The target is fumarase D from Erwiniaceae. The site is a mostly helical surface with adjoining loops, where aromatic and aliphatic side chains lie among acidic and basic ones.

Target sequence: MSTETDLPVSNEEEVCTIIGKAVVDLSVTGQPVNKATLAHKLLAMADQDNDEERILLYWIARKAINQPHRFAVATF

The binder is a nanobody (VHH), with this starting sequence: QLQLVESGGGLVQAGGSMRLSCAASGTIVDYLVGWHRQAPGKQRELVAKILFDHPSYDDSVKGRFTISRDNTKNTVYLQMNSLKVEDTAVYYCAAKEGHLKEWAYWGQGTQVTVSS

Folding the sequences together gives this model.
């Protein structure tokens, strides 16, 4: 049985690193850590990153936060 | 279903400028959005695309066209400067999720005609 969409993921370690950096940055700046603040922080990080190859990783990170059901179990 | 509606096309003299708008029926922040064009007798071609704040352009329009978006209005723009007769085409807005190979949602198109 297929889900509505299973997202393909490569570079799982780098996606987790990106999310972890977002959590640390929010914490250091005294901001709450939740879905909304993480999703917003990840977008801001994507907008500031000059590496075009990394942009899909930020997209994947935001989907993991906002739509985790689209990932197969054990994706990360 | 995301619906896309283009506007802003029309007739313009060579060397002129024009701005196209693509209004979306819902949130577009996580979509890859692209402008395509199809000239008479030619295949449709991608002209510009944007994901987050990262645009990319076909070489034929670099330096002349600028794609941008306003997430609060769910709208993507194509600013076209220094227009040439060869830019004459129907321009289509399209969107897809960033991981997909194929464009999933298409507008109806807007005609741009550049006269000399």
């Amino acid at each position: 049985m297929s889900t509505e969409t299973d997202l393909p993921v490569s570079n799982e370690e780098e996606v987790c690193t990106i999310i972890g950096k977002a959590v640390v940055d929010l914490s250091v700046t005294g901001q709450p850590v939740n879905k909304a603040t993480l999703a917003h922080k990840l977008l801001a990080m994507a907008d500031q990153d000059n590496d075009e190859e990394r942009i899909l990783l930020y997209w994947i990170a935001r989907k993991a936060i906002n739509q985790p059901h689209r990932f197969a179990v054990a994706t990360f | 279903q995301l619906q896309l509606v283009e506007s802003g096309g029309g007739l313009v003299q060579a060397g002129g400028s024009m701005r196209l708008s693509c209004a979306a029926s819902g949130t577009i922040v996580d979509y890859l959005v692209g402008w395509h064009r199809q000239a008479p007798g030619k295949q449709r071609e991608l002209v510009a695309k944007i994901l987050f704040d990262h645009p990319s352009y076909d070489d034929s329009v670099k330096g002349r066209f600028t794609i941008s978006r306003d997430n609060t209005k769910n709208t993507v723009y194509l600013q076209m400067n220094s227009l040439k007769v060869e830019d004459t085409a129907v321009y289509y807005c399209a969107a897809k999720e960033g991981h997909l190979k194929e464009w999933a949602y298409w507008g109806q198109g807007t005609q741009v005609t550049v006269s000399s």

Numbering is sequential along each chain and follows no antibody scheme. All structures are predictions, and each mutation's effect on binding is computed from the modelled interface, not measured.

In the starting nanobody's CDR1, Val29 rests on target Leu43, and Asp30 meets target Trp59 and Arg62. In CDR2, Leu51 and Phe52 cover a largely hydrophobic patch around target Ile55, while Asp53 and His54 lie along the target's stretch from Ala46 to Asp49. In CDR3, Glu97 pairs with target Lys63 and Arg70, and His99 touches target Leu7, Pro8 and Trp59. Each design is made from the current lead, the best variant so far, and compared with it.

## Design 1: Asp53→Ser

Asp53→Ser, in CDR2, is computed to be favorable and becomes the current lead. The aspartate's backbone hydrogen-bonds to target Asp47, but its side chain puts one negative charge against another. Serine keeps the backbone bond and the packing, and adds a side-chain hydrogen bond to the same residue, so it probably turns a repulsion into an attraction.

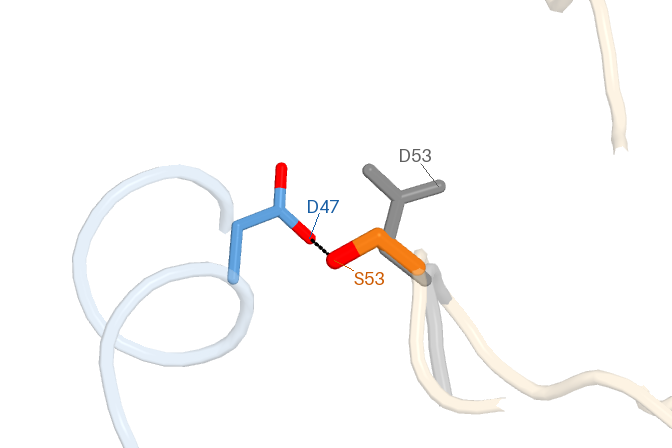
Asp53→Ser beside target Asp47, with the old side chain in gray, the new one in orange and the target in blue. Here and below, any dashes link polar atoms that lie close in one sampled model; some don't hold up in repeat predictions, and the text doesn't count them.

## Design 2: Val29→Trp

In CDR1, Val29→Trp is computed to be strongly unfavorable. Tryptophan lies against target Leu43, as valine does, and finds no new partner. Elsewhere, binder Asp30 gains a salt bridge to target Lys63, while binder Ser53 loses its backbone hydrogen bond to target Asp47. The bulky ring may shift how the loops sit.

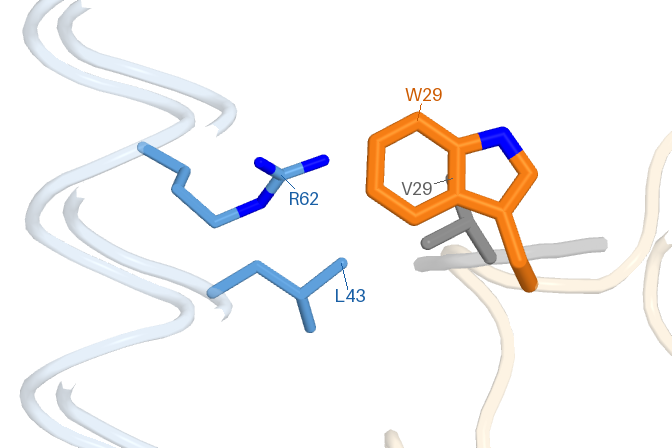
Val29→Trp with target Leu43 and Arg62.

## Design 3: Asp30→Lys

The CDR1 charge reversal Asp30→Lys is computed to be highly unfavorable. Aspartate forms a salt bridge with target Arg62, and its backbone hydrogen-bonds to target Trp59. The variant cannot be placed reliably on the target, so its contacts are unknown, but a positive side chain would be expected to repel that arginine.

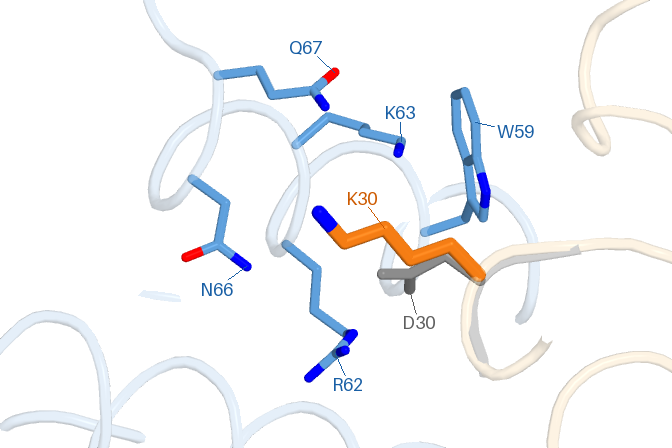
Asp30→Lys laid onto the lead's pose, near target Trp59, Arg62 and Lys63.

## Design 4: His54→Arg

His54→Arg, in CDR2, is computed to be unfavorable. Like histidine, arginine hydrogen-bonds to the backbone of target Ala46 and Asp49 and leans on target Ile55. It also reaches target Asn50. These contacts do not explain the decline, though holding a long, flexible side chain in place may carry a cost.

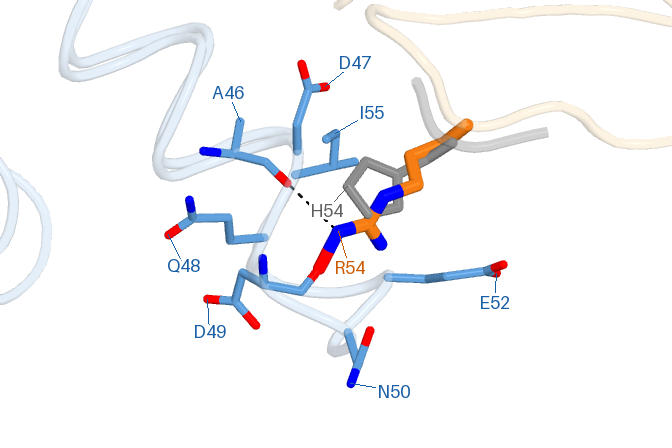
His54→Arg among target Ala46, Asp49, Asn50 and Ile55.

## Design 5: Asp30→Gly

Removing the side chain with Asp30→Gly is computed to be strongly unfavorable, and no dependable model of the complex emerges. Glycine could in principle keep the backbone bond to target Trp59, but it cannot pair with target Arg62 and may loosen CDR1. Repulsion alone therefore seems an incomplete explanation for the lysine result.

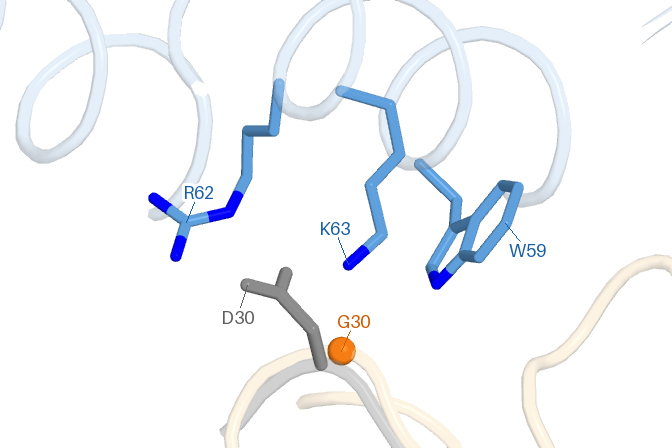
Asp30→Gly superimposed on the lead's pose, with target Trp59, Arg62 and Lys63.

## Design 6: Glu97→Val

The CDR3 mutation Glu97→Val is computed to be very unfavorable. Glutamate lies against target Trp59 and forms salt bridges with target Lys63 and Arg70. The variant's placement is uncertain, but a short, uncharged side chain cannot supply those bridges, which likely accounts for the drop.

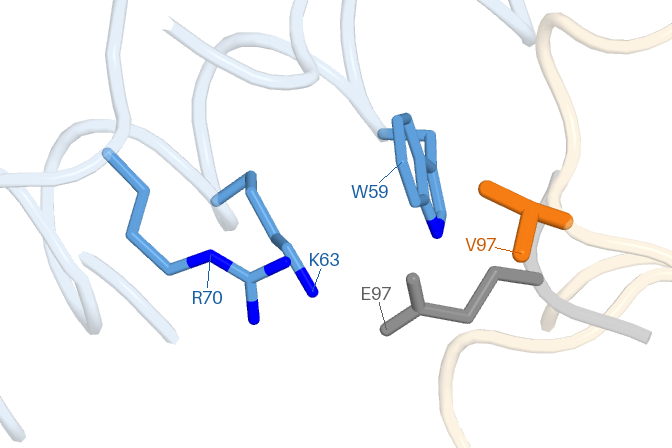
Glu97→Val with target Trp59, Lys63 and Arg70.

## Design 7: Asp30→Tyr

Asp30→Tyr is computed to be unfavorable by a wide margin. An aromatic ring can sometimes stack on tryptophan or arginine, and the target offers Trp59 and Arg62 here. The prediction settles on no reliable arrangement, however, suggesting that a ring does not make up for the aspartate's salt bridge.

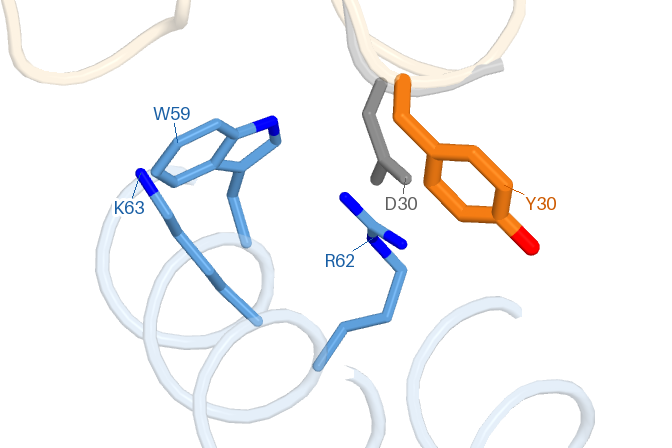
Asp30→Tyr near target Trp59, Arg62 and Lys63.

## Design 8: Glu97→Trp

With Glu97→Trp, the computed effect is strongly unfavorable. Tryptophan offers much more surface than glutamate, but no negative charge for target Lys63 and Arg70. The complex is too uncertain to read new contacts from, and the outcome suggests that valine's problem is more than its small size.

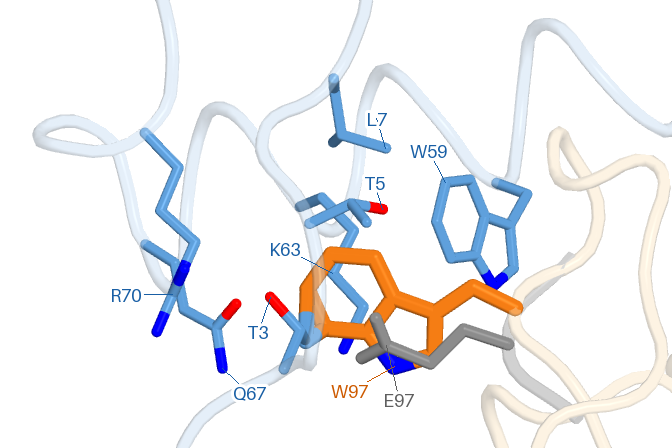
Glu97→Trp with target Leu7, Trp59, Lys63 and Arg70.

## Design 9: Leu51→Phe

Leu51→Phe, in CDR2, is computed to be favorable and joins Ser53 in the current lead. Leucine rests on target Ile55, whereas phenylalanine extends to target Trp59 as well. Nearby, binder Ser53 gains a hydrogen bond to the backbone of target Asp47, and binder Phe52 loses contact with target Tyr58. Fuller coverage of the hydrophobic patch plausibly outweighs that loss.

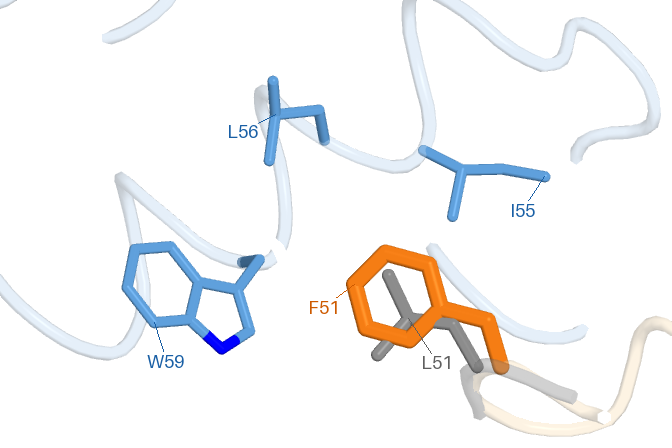
Leu51→Phe beside target Ile55, Leu56 and Trp59.

## Design 10: Glu97→Met

Glu97→Met is computed to be highly unfavorable and yields no trustworthy binding geometry. Methionine has roughly glutamate's reach and could in principle still lie along target Trp59, but it cannot form salt bridges with target Lys63 or Arg70. Together with valine and tryptophan, it points to charge as the missing feature.

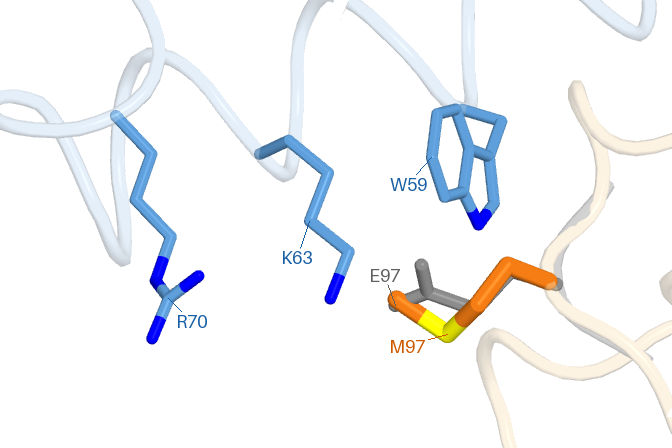
Glu97→Met near target Trp59, Lys63 and Arg70.

## Design 11: Asp30→Trp

Back in CDR1, Asp30→Trp is computed to be very unfavorable. A large neutral ring replaces the partner of target Arg62, and the nanobody's position becomes uncertain. Crowding may contribute, but loss of the carboxylate is what this mutation shares with lysine, glycine and tyrosine.

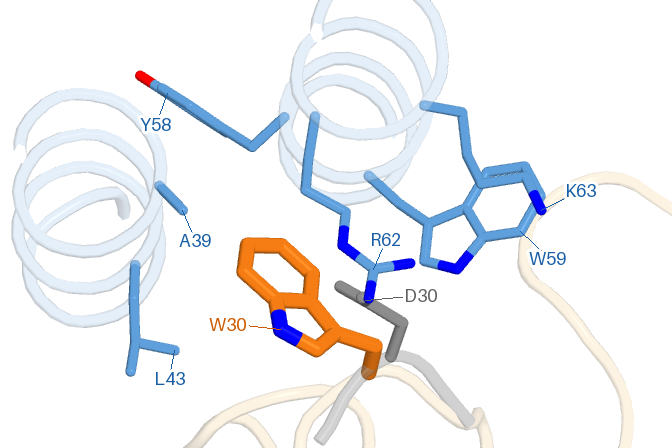
Asp30→Trp among target Leu43, Tyr58, Trp59, Arg62 and Lys63.

## Design 12: Phe51→Tyr

Adding a hydroxyl through Phe51→Tyr is computed to be strongly unfavorable. Phenylalanine sits against target Ile55 and Trp59, while tyrosine's contacts cannot be assigned with confidence. The hydroxyl may lack room on this nonpolar surface, or be buried without a hydrogen-bond partner.

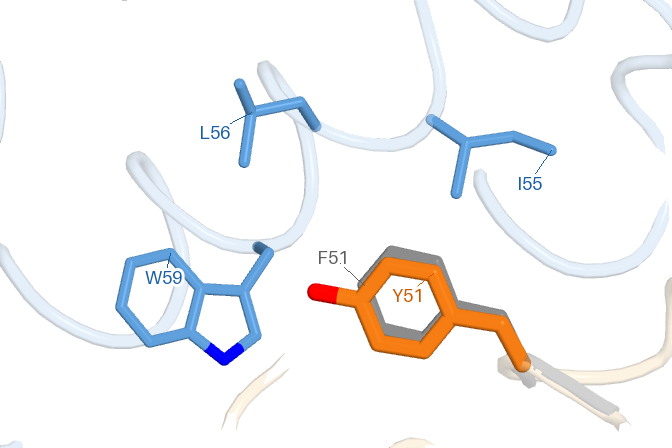
Phe51→Tyr with target Ile55, Leu56 and Trp59.

## Design 13: His54→Arg alongside Phe51

His54→Arg, now made in the lead carrying Phe51, is again computed to be unfavorable. Arginine retains histidine's bonds to the backbone of target Ala46 and Asp49 and its contact with target Ile55. This time, binder Ser53 loses its packing and backbone-mediated hydrogen bonds with target Asp47, so the longer side chain may disturb its neighbor.

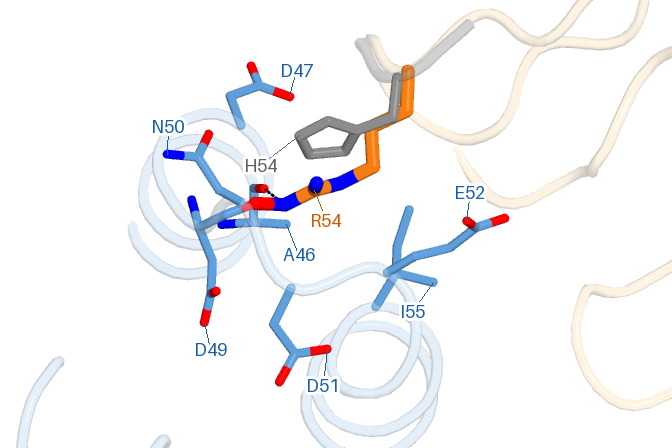
His54→Arg with target Ala46, Asp47, Asp49 and Ile55.

## Design 14: Phe52→Ile

The CDR2 mutation Phe52→Ile is computed to be highly unfavorable. Isoleucine still touches target Leu43, Ala46 and Ile55, but loses the ring's contacts with target Trp59 and Arg62. Binder Ser53 also loses its backbone-mediated hydrogen bonds with target Asp47. A new salt bridge from binder Asp30 to target Lys63 apparently cannot offset the poorer fit.

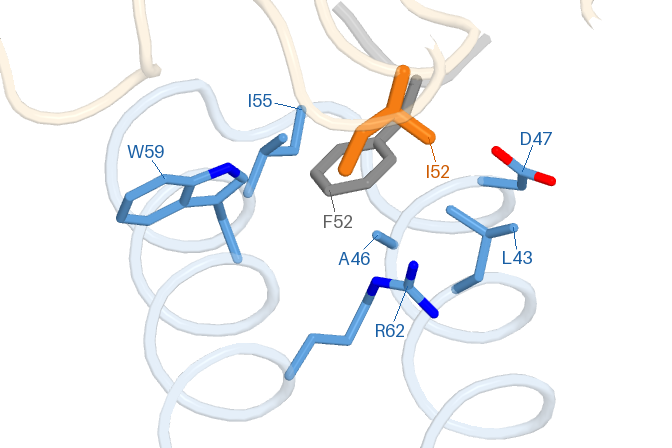
Phe52→Ile among target Leu43, Ala46, Ile55, Trp59 and Arg62.

## Design 15: Phe52→Val

Phe52→Val is computed to be unfavorable by a large margin, leaving no reliable model of the complex. Valine is smaller even than isoleucine and probably leaves a gap where phenylalanine spans from target Leu43 to target Trp59. Hydrophobic character alone seems insufficient here.

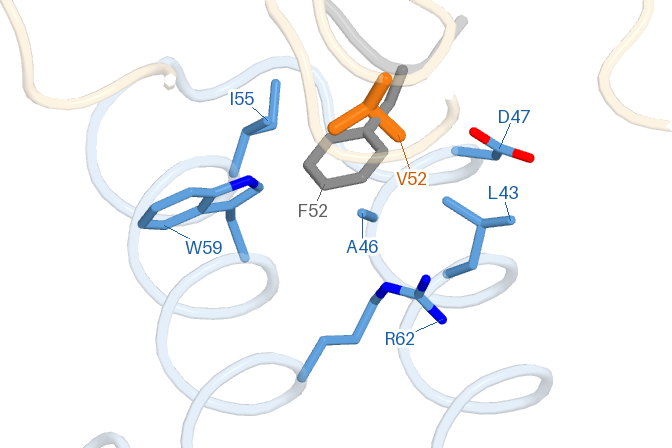
Phe52→Val with target Leu43, Ala46, Ile55, Trp59 and Arg62.

## Design 16: His54→Val

For His54→Val, the computed effect is unfavorable. Valine keeps contact with target Ile55 and adds target Asn50, while binder Phe52 regains target Tyr58. However, histidine's hydrogen bonds to the backbone of target Ala46 and Asp49 disappear, and the extra packing does not appear to replace them.

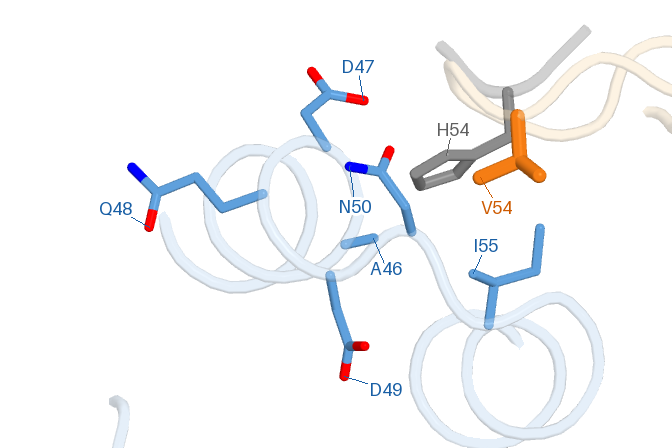
His54→Val near target Ala46, Asp49, Asn50 and Ile55.

## Design 17: Gly98→Pro

Gly98→Pro, in CDR3, is computed to be favorable and is carried into the current lead. Glycine only grazes target Leu56 and Trp59, whereas the proline ring nestles against both. Binder Asp30 gains packing on target Trp59 and takes over the salt bridge to target Lys63 from binder Glu97. The added nonpolar contact is a likely reason for the gain, and proline may also stiffen the loop.

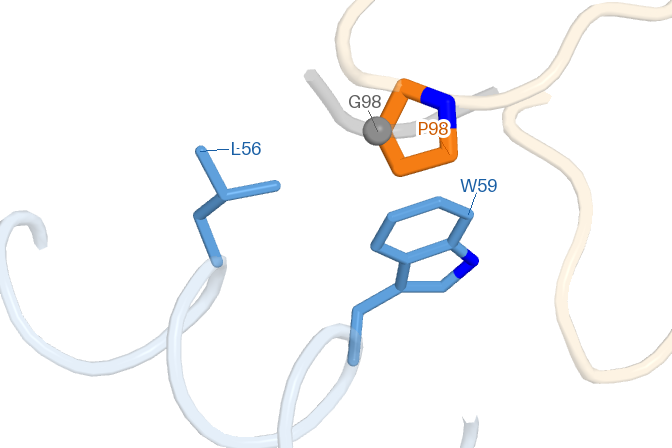
Gly98→Pro beside target Leu56 and Trp59.

## The top-ranked design

The best design overall is Leu51→Phe + Asp53→Ser + Gly98→Pro. It is computed to be far more favorable than the start, and its interface is predicted with confidence.

Final sequence: QLQLVESGGGLVQAGGSMRLSCAASGTIVDYLVGWHRQAPGKQRELVAKIFFSHPSYDDSVKGRFTISRDNTKNTVYLQMNSLKVEDTAVYYCAAKEPHLKEWAYWGQGTQVTVSS

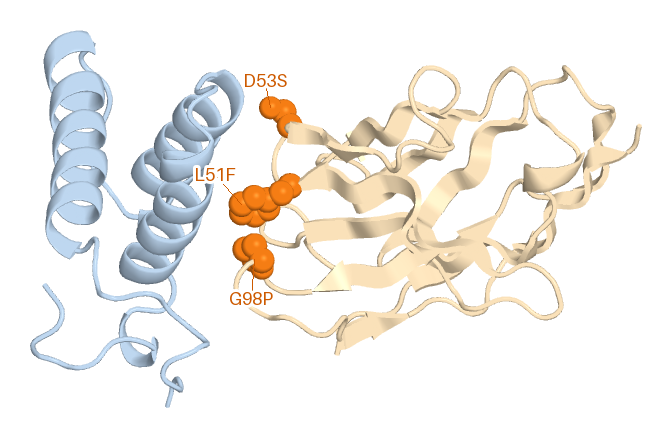
The whole final complex, with the target in pale blue, the binder in pale orange and the side chains from Leu51→Phe + Asp53→Ser + Gly98→Pro as orange spheres.

## What this target wants from a binder

The predictions favor close nonpolar packing around target Trp59 and the nearby Leu43, Ile55 and Leu56. On the binder, that means phenylalanine at positions 51 and 52 and proline at 98. The fit appears specific: tyrosine at 51, smaller branched side chains at 52 and tryptophan in place of Val29 are all strongly disfavored.

They also favor acidic side chains facing target Arg62, Lys63 and Arg70, supplied by binder Asp30 and Glu97. Every replacement tried at these positions removes the negative charge and is computed to be highly unfavorable, whatever its size.

Beside target Asp47, the preference is for a small, neutral hydrogen-bonding residue, with serine outranking aspartate at binder position 53. At binder position 54, histidine bonds to the target's backbone and is preferred to both nonpolar valine and the longer arginine. Across the site, the predictions favor keeping charges complementary, and they disfavor trading a salt bridge or a well-placed hydrogen bond for extra bulk or packing.